# Fitting a nanobody to holo-[acyl-carrier-protein] synthase

The site on bacterial holo-[acyl-carrier-protein] synthase poses a mixed chemical problem: charged side chains, backbone hydrogen-bonding groups and nonpolar surface lie close together, and a binder must accommodate them all. Every structure and effect on binding described here comes from a predictive model, not from measurement.

Target sequence: MIVGVGLDLLDVARMERELRAGNGLADQLFTPREIEYCQSKRHPARHFAARFAAKEALFKALAIDAREGLRWREVEVVSGPSGDPSIRLHGKTNELAAQRGVDAIHLTLTHTRELAAANVVLQGRPADGSRLRDE

Starting nanobody: QVQLVESGGGLVQPGGSLRLSCAASGFPLKQDFMNWYRQVPGQGLEWVTSIENDGDPEYADSVKGRFTVSRDNPKSTVSLQMNSLKPEDTGVYYCMAETQGRATELHWGQGTQVTVSS

The two are predicted to dock like this:
Amino acid sequence: MIVGVGLDLLDVARMERELRAGNGLADQLFTPREIEYCQSKRHPARHFAARFAAKEALFKALAIDAREGLRWREVEVVSGPSGDPSIRLHGKTNELAAQRGVDAIHLTLTHTRELAAANVVLQGRPADGSRLRDE
Amino acid sequence: QVQLVESGGGLVQPGGSLRLSCAASGFPLKQDFMNWYRQVPGQGLEWVTSIENDGDPEYADSVKGRFTVSRDNPKSTVSLQMNSLKPEDTGVYYCMAETQGRATELHWGQGTQVTVSS
């Protein structure tokens, strides 16, 4: 069943301005692997924007309160075996997904010159306090 | 299909050591992200450690310096060396594989009990 859905849309030019202006902003938001991937592309800002949108969509799908601090680097966009993007969760954010009963994470990314978008669908089972002992 | 089987749990005194093992099958271990969690009595699941295929481990603050995660891809196993064990480390330890494909899939083992007590 679906246990969460998130969508985010981001202005590519805004992302580009913030990364250019911010001292260490890219390192705060993205993993070294994500930075290397995006910087290898013809238009890095589009790829950075898409990954930022993916992280935002994941946080929305988990209903994480932004005022409690978002763990941006714990949501990592990686390349799957076929080269398609997917999300890898780390640390506390992965713990929250497990507690929500998430067993699959679906990611779709797209971007244009002007906009980046990401959709996240969380698939799983409702948590019942004994999910690991009992089906 | 994907299967994870934990072993190596037991009863140990405070300050002691245990080595947990997780045997994986049904997926290419080299393309996954392996995790250890624990269920402490009366609390929810707690993330303990993660290790990538390239061997960069991550640890929760509560276990850093005491626990060491490692993987042996040819044997399809992940190990958790637990040293300087404390009563608060008591719980059921689960291995979890985060596999990448069309979707990210989370696969859990059945768990192994670790009890740290006098």
């Amino acid at each position: 069943m679906i246990v969460g859905v998130g969508l985010d849309l981001l202005d590519v030019a805004r992302m580009e301005r913030e990364l250019r202006a911010g001292n260490g902003l890219a390192d705060q938001l993205f993993t070294p692997r994500e930075i290397e991937y995006c910087q290898s592309k013809r238009h890095p800002a589009r790829h950075f924007a898409a990954r930022f949108a993916a992280k935002e969509a994941l946080f929305k799908a988990l209903a994480i309160d932004a005022r409690e601090g978002l763990r941006w680097r714990e949501v990592e966009v990686v390349s799957g075996p076929s080269g398609d993007p997917s999300i890898r969760l780390h640390g506390k954010t992965n713990e929250l997904a497990a507690q929500r009963g998430v067993d699959a994470i679906h990611l779709t990314l797209t971007h244009t010159r002007e906009l980046a978008a990401a959709n996240v669908v969380l698939q799983g089972r409702p948590a019942d306090g004994s999910r690991l002992r009992d089906e | 299909q994907v299967q994870l089987v934990e072993s190596g749990g037991g009863l140990v005194q405070p300050g002691g050591s245990l080595r947990l093992s997780c045997a994986a099958s049904g997926f290419p271990l080299k393309q996954d992200f392996m995790n250890w969690y624990r269920q402490v009595p009366g609390q929810g699941l707690e993330w303990v450690t993660s290790i990538e295929n390239d061997g960069d481990p991550e640890y929760a603050d509560s276990v850093k310096g005491r626990f060491t995660v490692s993987r042996d891809n040819p044997k399809s196993t992940v190990s958790l060396q637990m040293n300087s064990l404390k009563p608060e480390d008591t719980g059921v330890y689960y291995c979890m594989a985060e596999t990448q494909g069309r979707a990210t899939e989370l696969h859990w083992g059945q768990g192994t009990q670790v009890t740290v007590s006098s």

Residues are numbered sequentially along each chain, without an antibody numbering scheme. In the starting model, the binder's CDR3 loop hydrogen-bonds to the target strands containing Ile87 and Ile105, CDR1 and CDR2 meet target Arg88 and His90, and the framework lies against a helix. Each design is built from, and compared with, the best design so far. All replacements are in the binder.

## Glu98 to Tyr and Leu106 to Asp

With these CDR3 replacements, predicted affinity falls sharply, and the model finds no reliable pose. Glu98 originally hydrogen-bonds to target Asn94 and the Leu89 backbone, while Leu106 rests against target Val102 and Asp103. Aspartate may be costly because it brings charge to a nonpolar contact beside another acid.

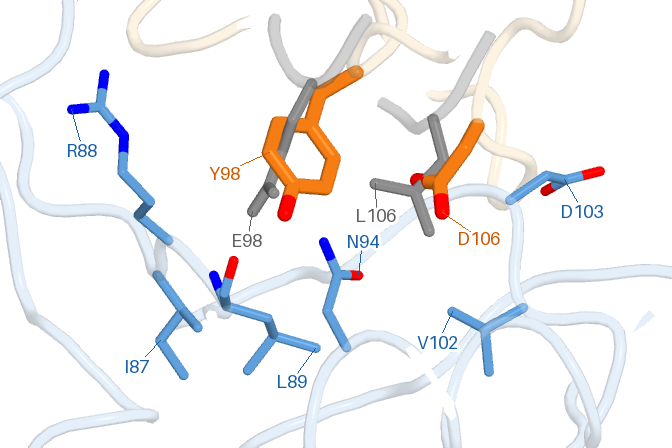
Tyr98 and Asp106 are laid onto the earlier pose near target Leu89, Asn94 and Asp103, with old side chains gray, new ones orange and target residues blue. Each close-up shows one of several predicted models, with close polar atoms joined by dashes; some don't hold up in repeat predictions, and the text doesn't count them.

## Phe33 to Trp, Glu98 to Gln, Gln100 to Asn and Arg102 to His

This design ranks better and becomes the best so far. In CDR1, Trp33 covers target Arg88 and His90, as phenylalanine did. Gln98 retains glutamate's hydrogen bonds without its charge. The shorter Asn100 still bonds to target Ser86 but leaves Val78, and neither residue at binder position 102 makes a lasting contact. Some framework contacts are lost, so the contacts offer no clear explanation for the gain.

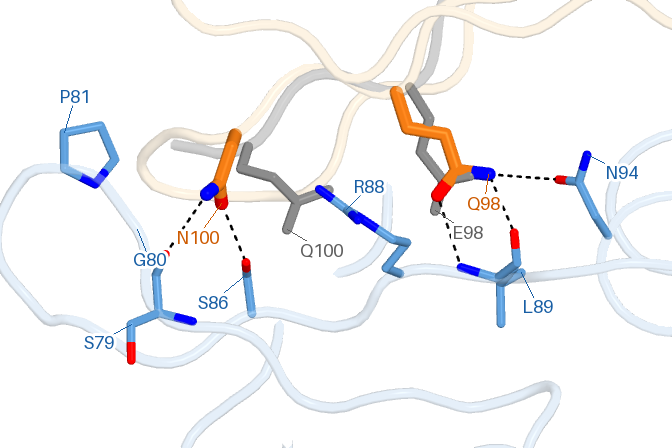
Glu98 to Gln and Gln100 to Asn are shown with target Ser86, Leu89 and Asn94.

## Glu52 to Lys and Asn100 to Asp

The pair ranks far worse. In CDR2, Glu52 forms salt bridges with target Arg33 and Arg88; lysine finds target Glu76 but sets a positive charge near Arg33. Asp100 trades the hydrogen bond to target Ser86 for a salt bridge with Arg88, and the pose shifts. The new ion pairs apparently do not repay what is lost.

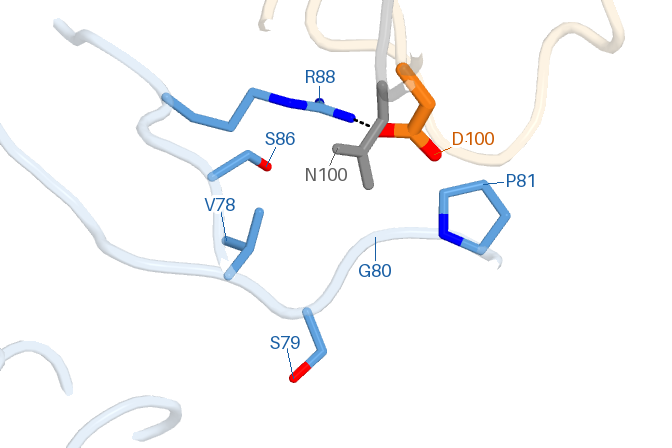
Asn100 to Asp is shown with target Ser86 and Arg88.

## Gln98 to Leu and Thr104 to Ile

Predicted affinity drops steeply, leaving no dependable pose. Gln98 bonds to target Leu89 and Asn94, and Thr104 to the backbone of target Ile87. Hydrocarbon side chains cannot make these bonds and may leave the target's polar groups without partners.

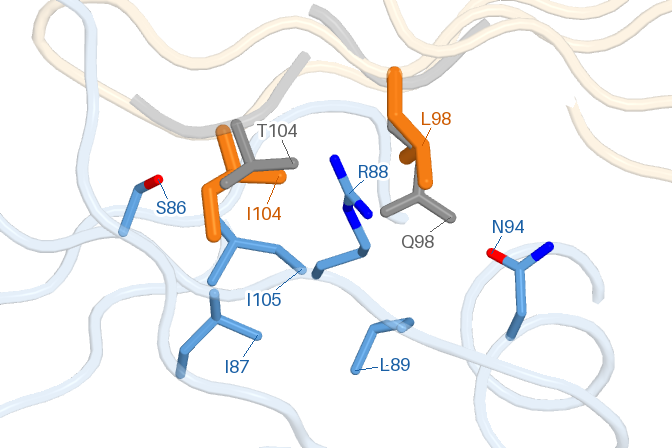
Leu98 and Ile104 are laid onto the earlier pose near target Ile87, Leu89 and Asn94.

## Glu52 to Asp, Asn100 to Phe, Ala103 to Leu and Thr104 to Asn

Together these rank far worse, and the model cannot place the binder with confidence. Aspartate shortens the reach toward the target arginines, phenylalanine cannot hydrogen-bond to target Ser86, leucine adds bulk beside target His106, and asparagine reshapes the contact with target Ile87. Any of these could contribute.

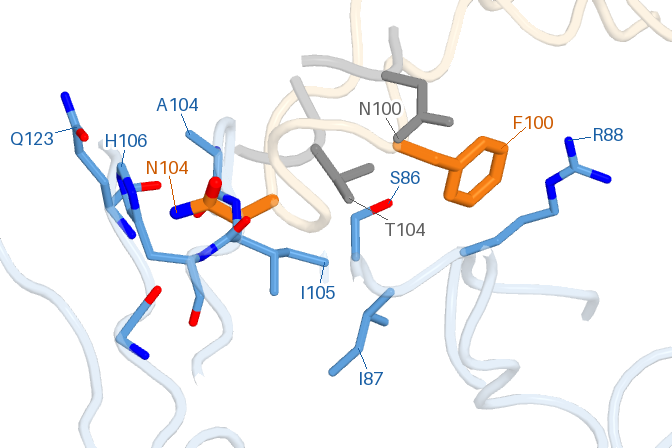
Phe100 and Asn104 are laid onto the earlier pose near target Ser86, Ile87 and Ile105.

## Gln31 to Arg, Gln98 to Tyr, Asn100 to His and Ala103 to Asp

Here predicted affinity falls a long way. Yet Arg31, in CDR1, packs against target Pro81, which glutamine only grazed. Tyr98 and His100 preserve their predecessors' hydrogen bonds, and Asp103 adds one to target His106. Elsewhere, binder Thr104 stops packing against target Ile87, and binder Leu106 leaves target Val102. That loosening may matter, although it does not clearly explain so large a fall.

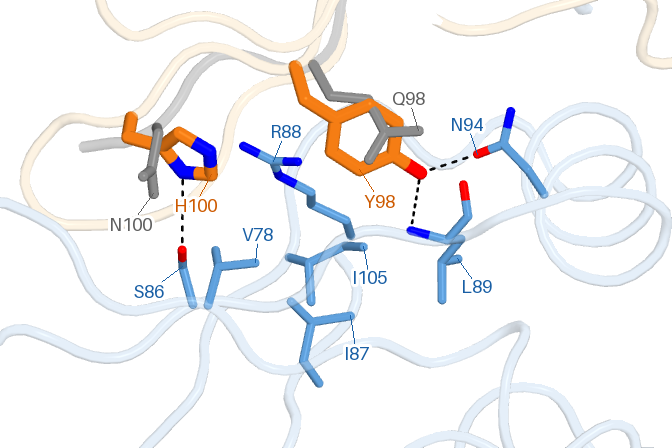
Gln98 to Tyr and Asn100 to His are shown with target Ser86, Arg88, Leu89 and Asn94.

## Asn100 to Thr, Ala103 to Thr, Thr104 to Asp and Leu106 to Thr

This CDR3 combination ranks far worse and yields no trustworthy pose. Aspartate cannot donate threonine's hydrogen bond to the target Ile87 backbone, and Thr106 offers less nonpolar surface to target Val102 and Ile105. The effects of the other threonines, facing target Ser86 and His106, cannot be separated out.

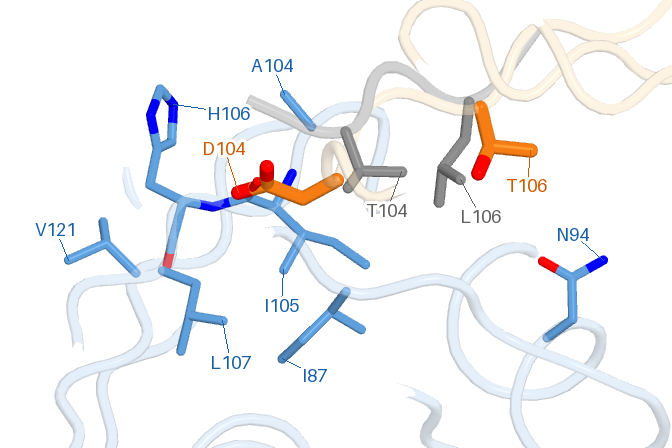
Asp104 and Thr106 are laid onto the earlier pose near target Ile87 and Ile105.

## Ala103 to Glu and Leu106 to Gly

Predicted affinity falls heavily, with the binder's position left uncertain. Glutamate puts a long, charged side chain where alanine touched target His106. Glycine removes leucine's packing and may loosen the backbone that pairs with target Asp103.

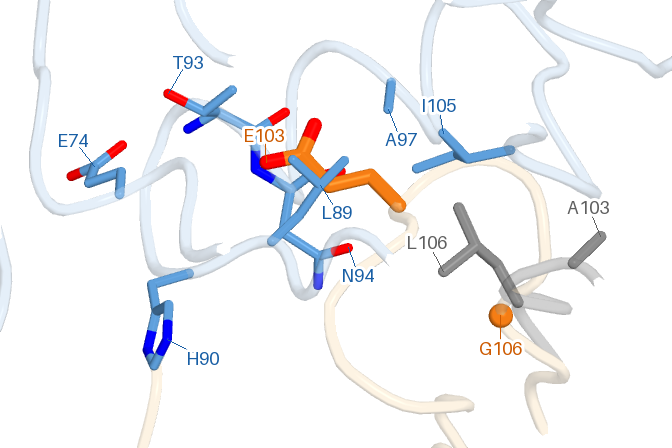
Glu103 and Gly106 are laid onto the earlier pose, with target Leu89, Asn94 and Ile105 drawn.

## Glu52 to Arg and Asn100 to Gln

The design ranks worse. Gln100 keeps the bond to target Ser86 and regains Val78, and several framework contacts return. Arg52, however, gives up both salt bridges and lies against target Arg33. As with lysine, charge repulsion is a plausible cause.

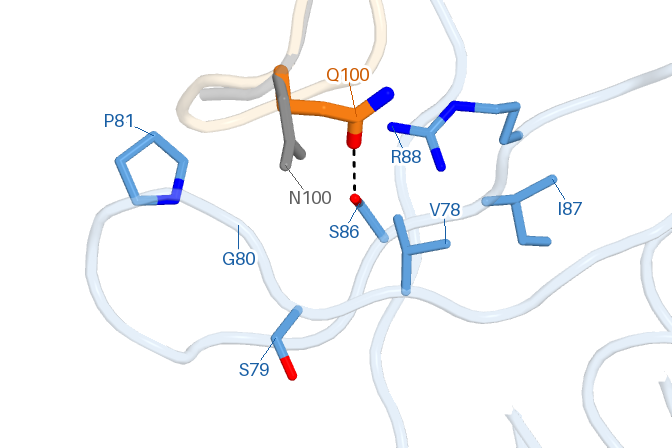
Asn100 to Gln is shown with target Val78 and Ser86.

## Trp33 to Phe, Met96 to Ala, Glu105 to Ser and Leu106 to Ile

These replacements rank far worse, and no convincing pose emerges. Met96 and Glu105, both in CDR3, only brush the target beforehand. Phenylalanine offers a smaller ring to target Arg88 and His90, while isoleucine branches nearer the backbone than leucine and may fit less well against target Ile105.

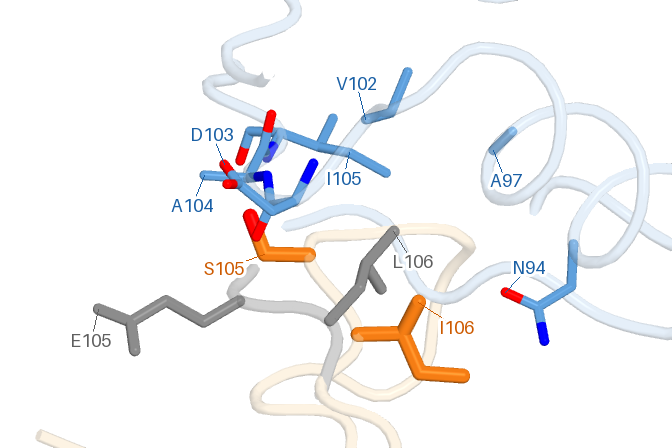
Ser105 and Ile106 are laid onto the earlier pose near target Asp103, Ala104 and Ile105.

## Ala103 to Ser and Leu106 to Met

Predicted affinity rises, making this the best design so far. Ser103 touches target His106 much as alanine did. The flexible Met106 keeps the backbone bond to target Asp103 and packing against Ile105, but leaves Val102. The pose shifts, and new hydrogen bonds join binder Trp33 to the target Leu89 backbone, and binder Asn35 and Tyr37 to target Asn94. The gain may come from this reseating.

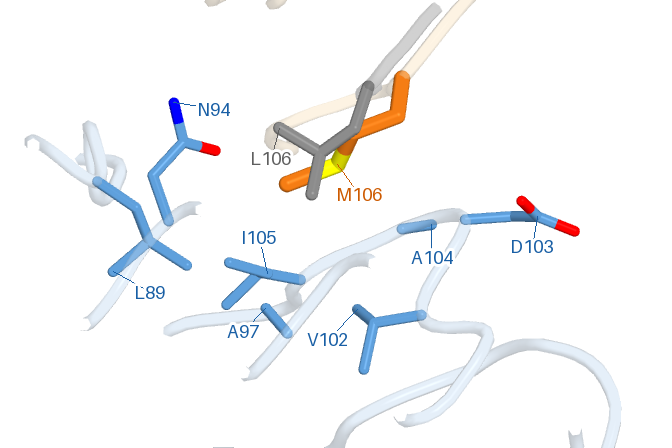
Leu106 to Met is shown with target Val102, Asp103 and Ile105.

## Gln31 to Tyr, Asp32 to Glu, Asn35 to Thr and Ser50 to Asp

This set of CDR1 and CDR2 replacements ranks far worse. Tyr31 loses a backbone hydrogen bond to target Arg88, Thr35 loses the bond to target Asn94, and Glu32 and Asp50 add no firm contact. Binder Glu52, Glu58 and Gln98 also lose bonds to target Arg88, His90 and Asn94, respectively. Although binder Asn100 gains a bond to Arg88, the polar network seems weakened overall.

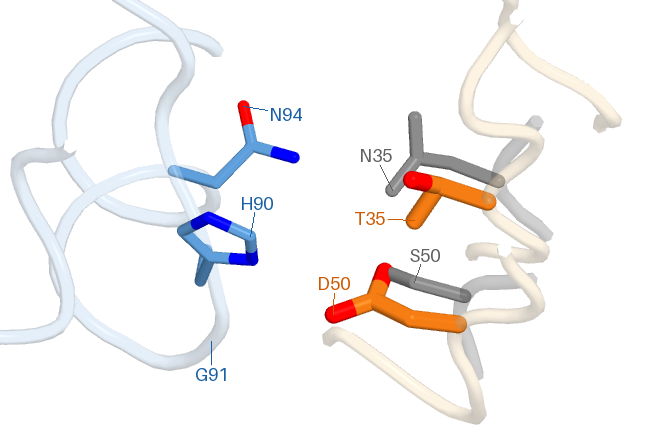
Asn35 to Thr and Ser50 to Asp are shown with target His90, Gly91 and Asn94.

## Glu105 to Ile and Met106 to Phe

The design ranks better and is carried forward. Ile105 packs against target Ala104, which glutamate scarcely reached, and removes a negative charge near target Asp103. Phe106 keeps methionine's contacts and extends to target Ala97 and Val102, while binder Ser103 gains a hydrogen bond to target His106. Fuller nonpolar coverage probably helps, though neither replacement is tested alone.

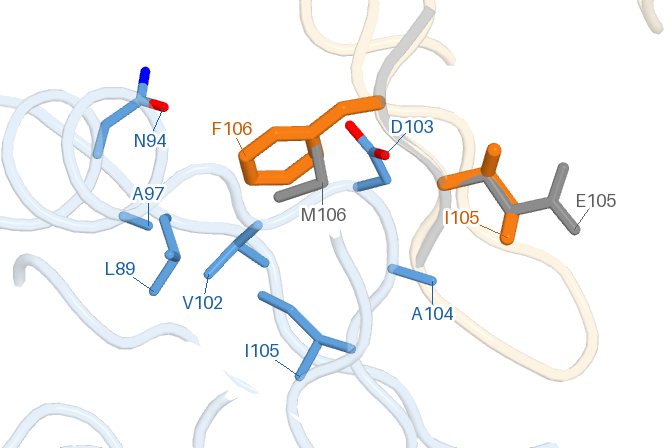
Glu105 to Ile and Met106 to Phe are shown with target Ala97, Val102, Ala104 and Ile105.

## Asp32 to Gly, Glu52 to Asp, Asn100 to Asp and Thr104 to Val

A large fall in predicted affinity follows. Gly32 gives up only a marginal contact, but the shorter Asp52 bridges to target Arg33 alone. Asp100 pairs with target Arg88 at the expense of contacts with Val78, Ser86 and Ile87. Val104 has threonine's shape without its hydroxyl: it keeps the backbone pairing with target Ile105 but loses its packing and the bond to target Ile87. Even conservative replacements may be costly where reach and hydrogen bonding matter.

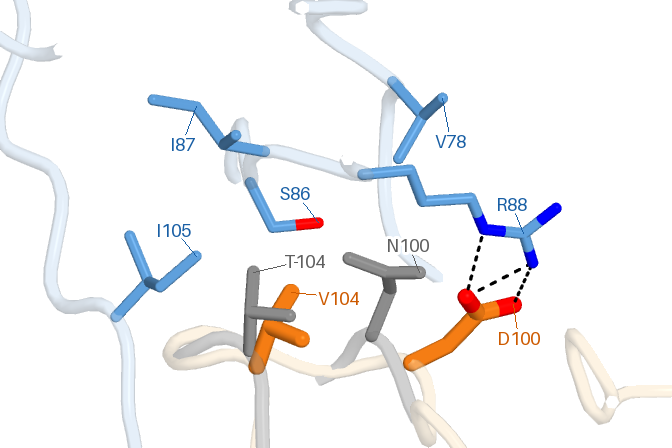
Asn100 to Asp and Thr104 to Val are shown with target Ser86, Ile87 and Arg88.

## Asn100 to Lys and Phe106 to Ile

This pair ranks far worse. Lys100 abandons target Val78, Ser86 and Ile87, merely grazing Pro81. Ile106 holds target Asp103 but no longer covers Ala97, Val102 or Ile105. CDR1 also loses hydrogen bonds, suggesting that the disturbance spreads beyond CDR3.

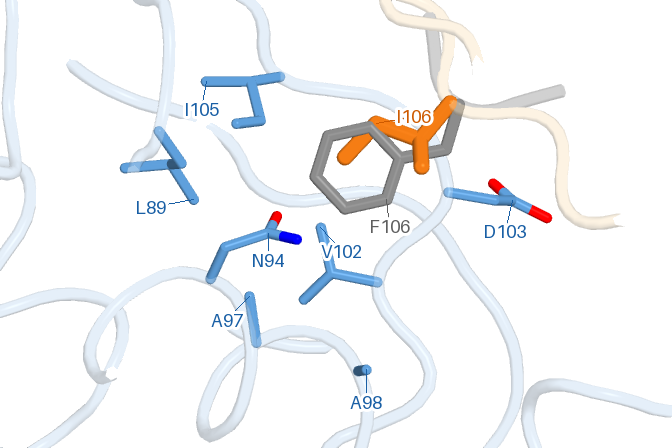
Phe106 to Ile is shown with target Ala97, Val102, Asp103 and Ile105.

## The resulting design

The best design overall is the one that introduces Ile105 and Phe106, retaining Trp33, Gln98, Asn100, His102 and Ser103 from earlier replacements. It ranks far better than the start, and its interface is modelled with confidence.

Final nanobody: QVQLVESGGGLVQPGGSLRLSCAASGFPLKQDWMNWYRQVPGQGLEWVTSIENDGDPEYADSVKGRFTVSRDNPKSTVSLQMNSLKPEDTGVYYCMAQTNGHSTIFHWGQGTQVTVSS

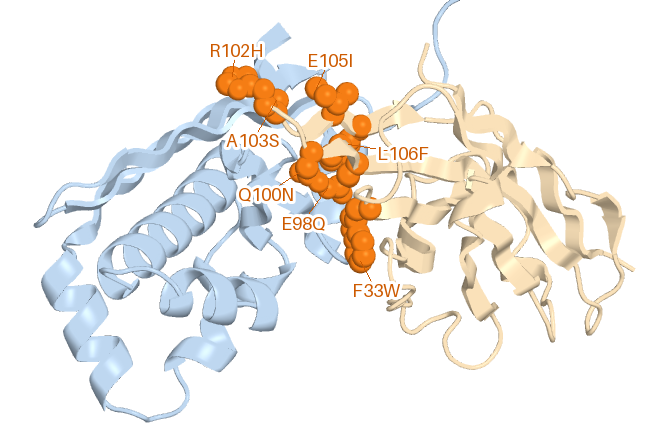
The final complex shows the target in pale blue, the binder in pale orange and the side chains that differ from the start as orange spheres.

## What the predictions favor

The predictions favor a CDR3 that pairs with the target's backbone and supports it with neutral polar side chains: Gln98 for target Leu89 and Asn94, Asn100 for target Ser86 and Ile87, Ser103 for target His106, and Thr104 for target Ile87. Beside these, they favor nonpolar residues, with Ile105 against target Ala104 and a large Phe106 over target Ala97, Val102 and Ile105. Outside CDR3, Trp33 covers target Arg88 and His90, Asn35 and Tyr37 bond to target Asn94, and Glu52 spans target Arg33 and Arg88.

Designs fare poorly with a positive or shortened side chain at binder position 52, a charge at 100, an acid at 103, any tested substitute for Thr104, or glycine, aspartate, threonine or isoleucine at 106. Because every design combines replacements, these preferences are inferences from groups of changes.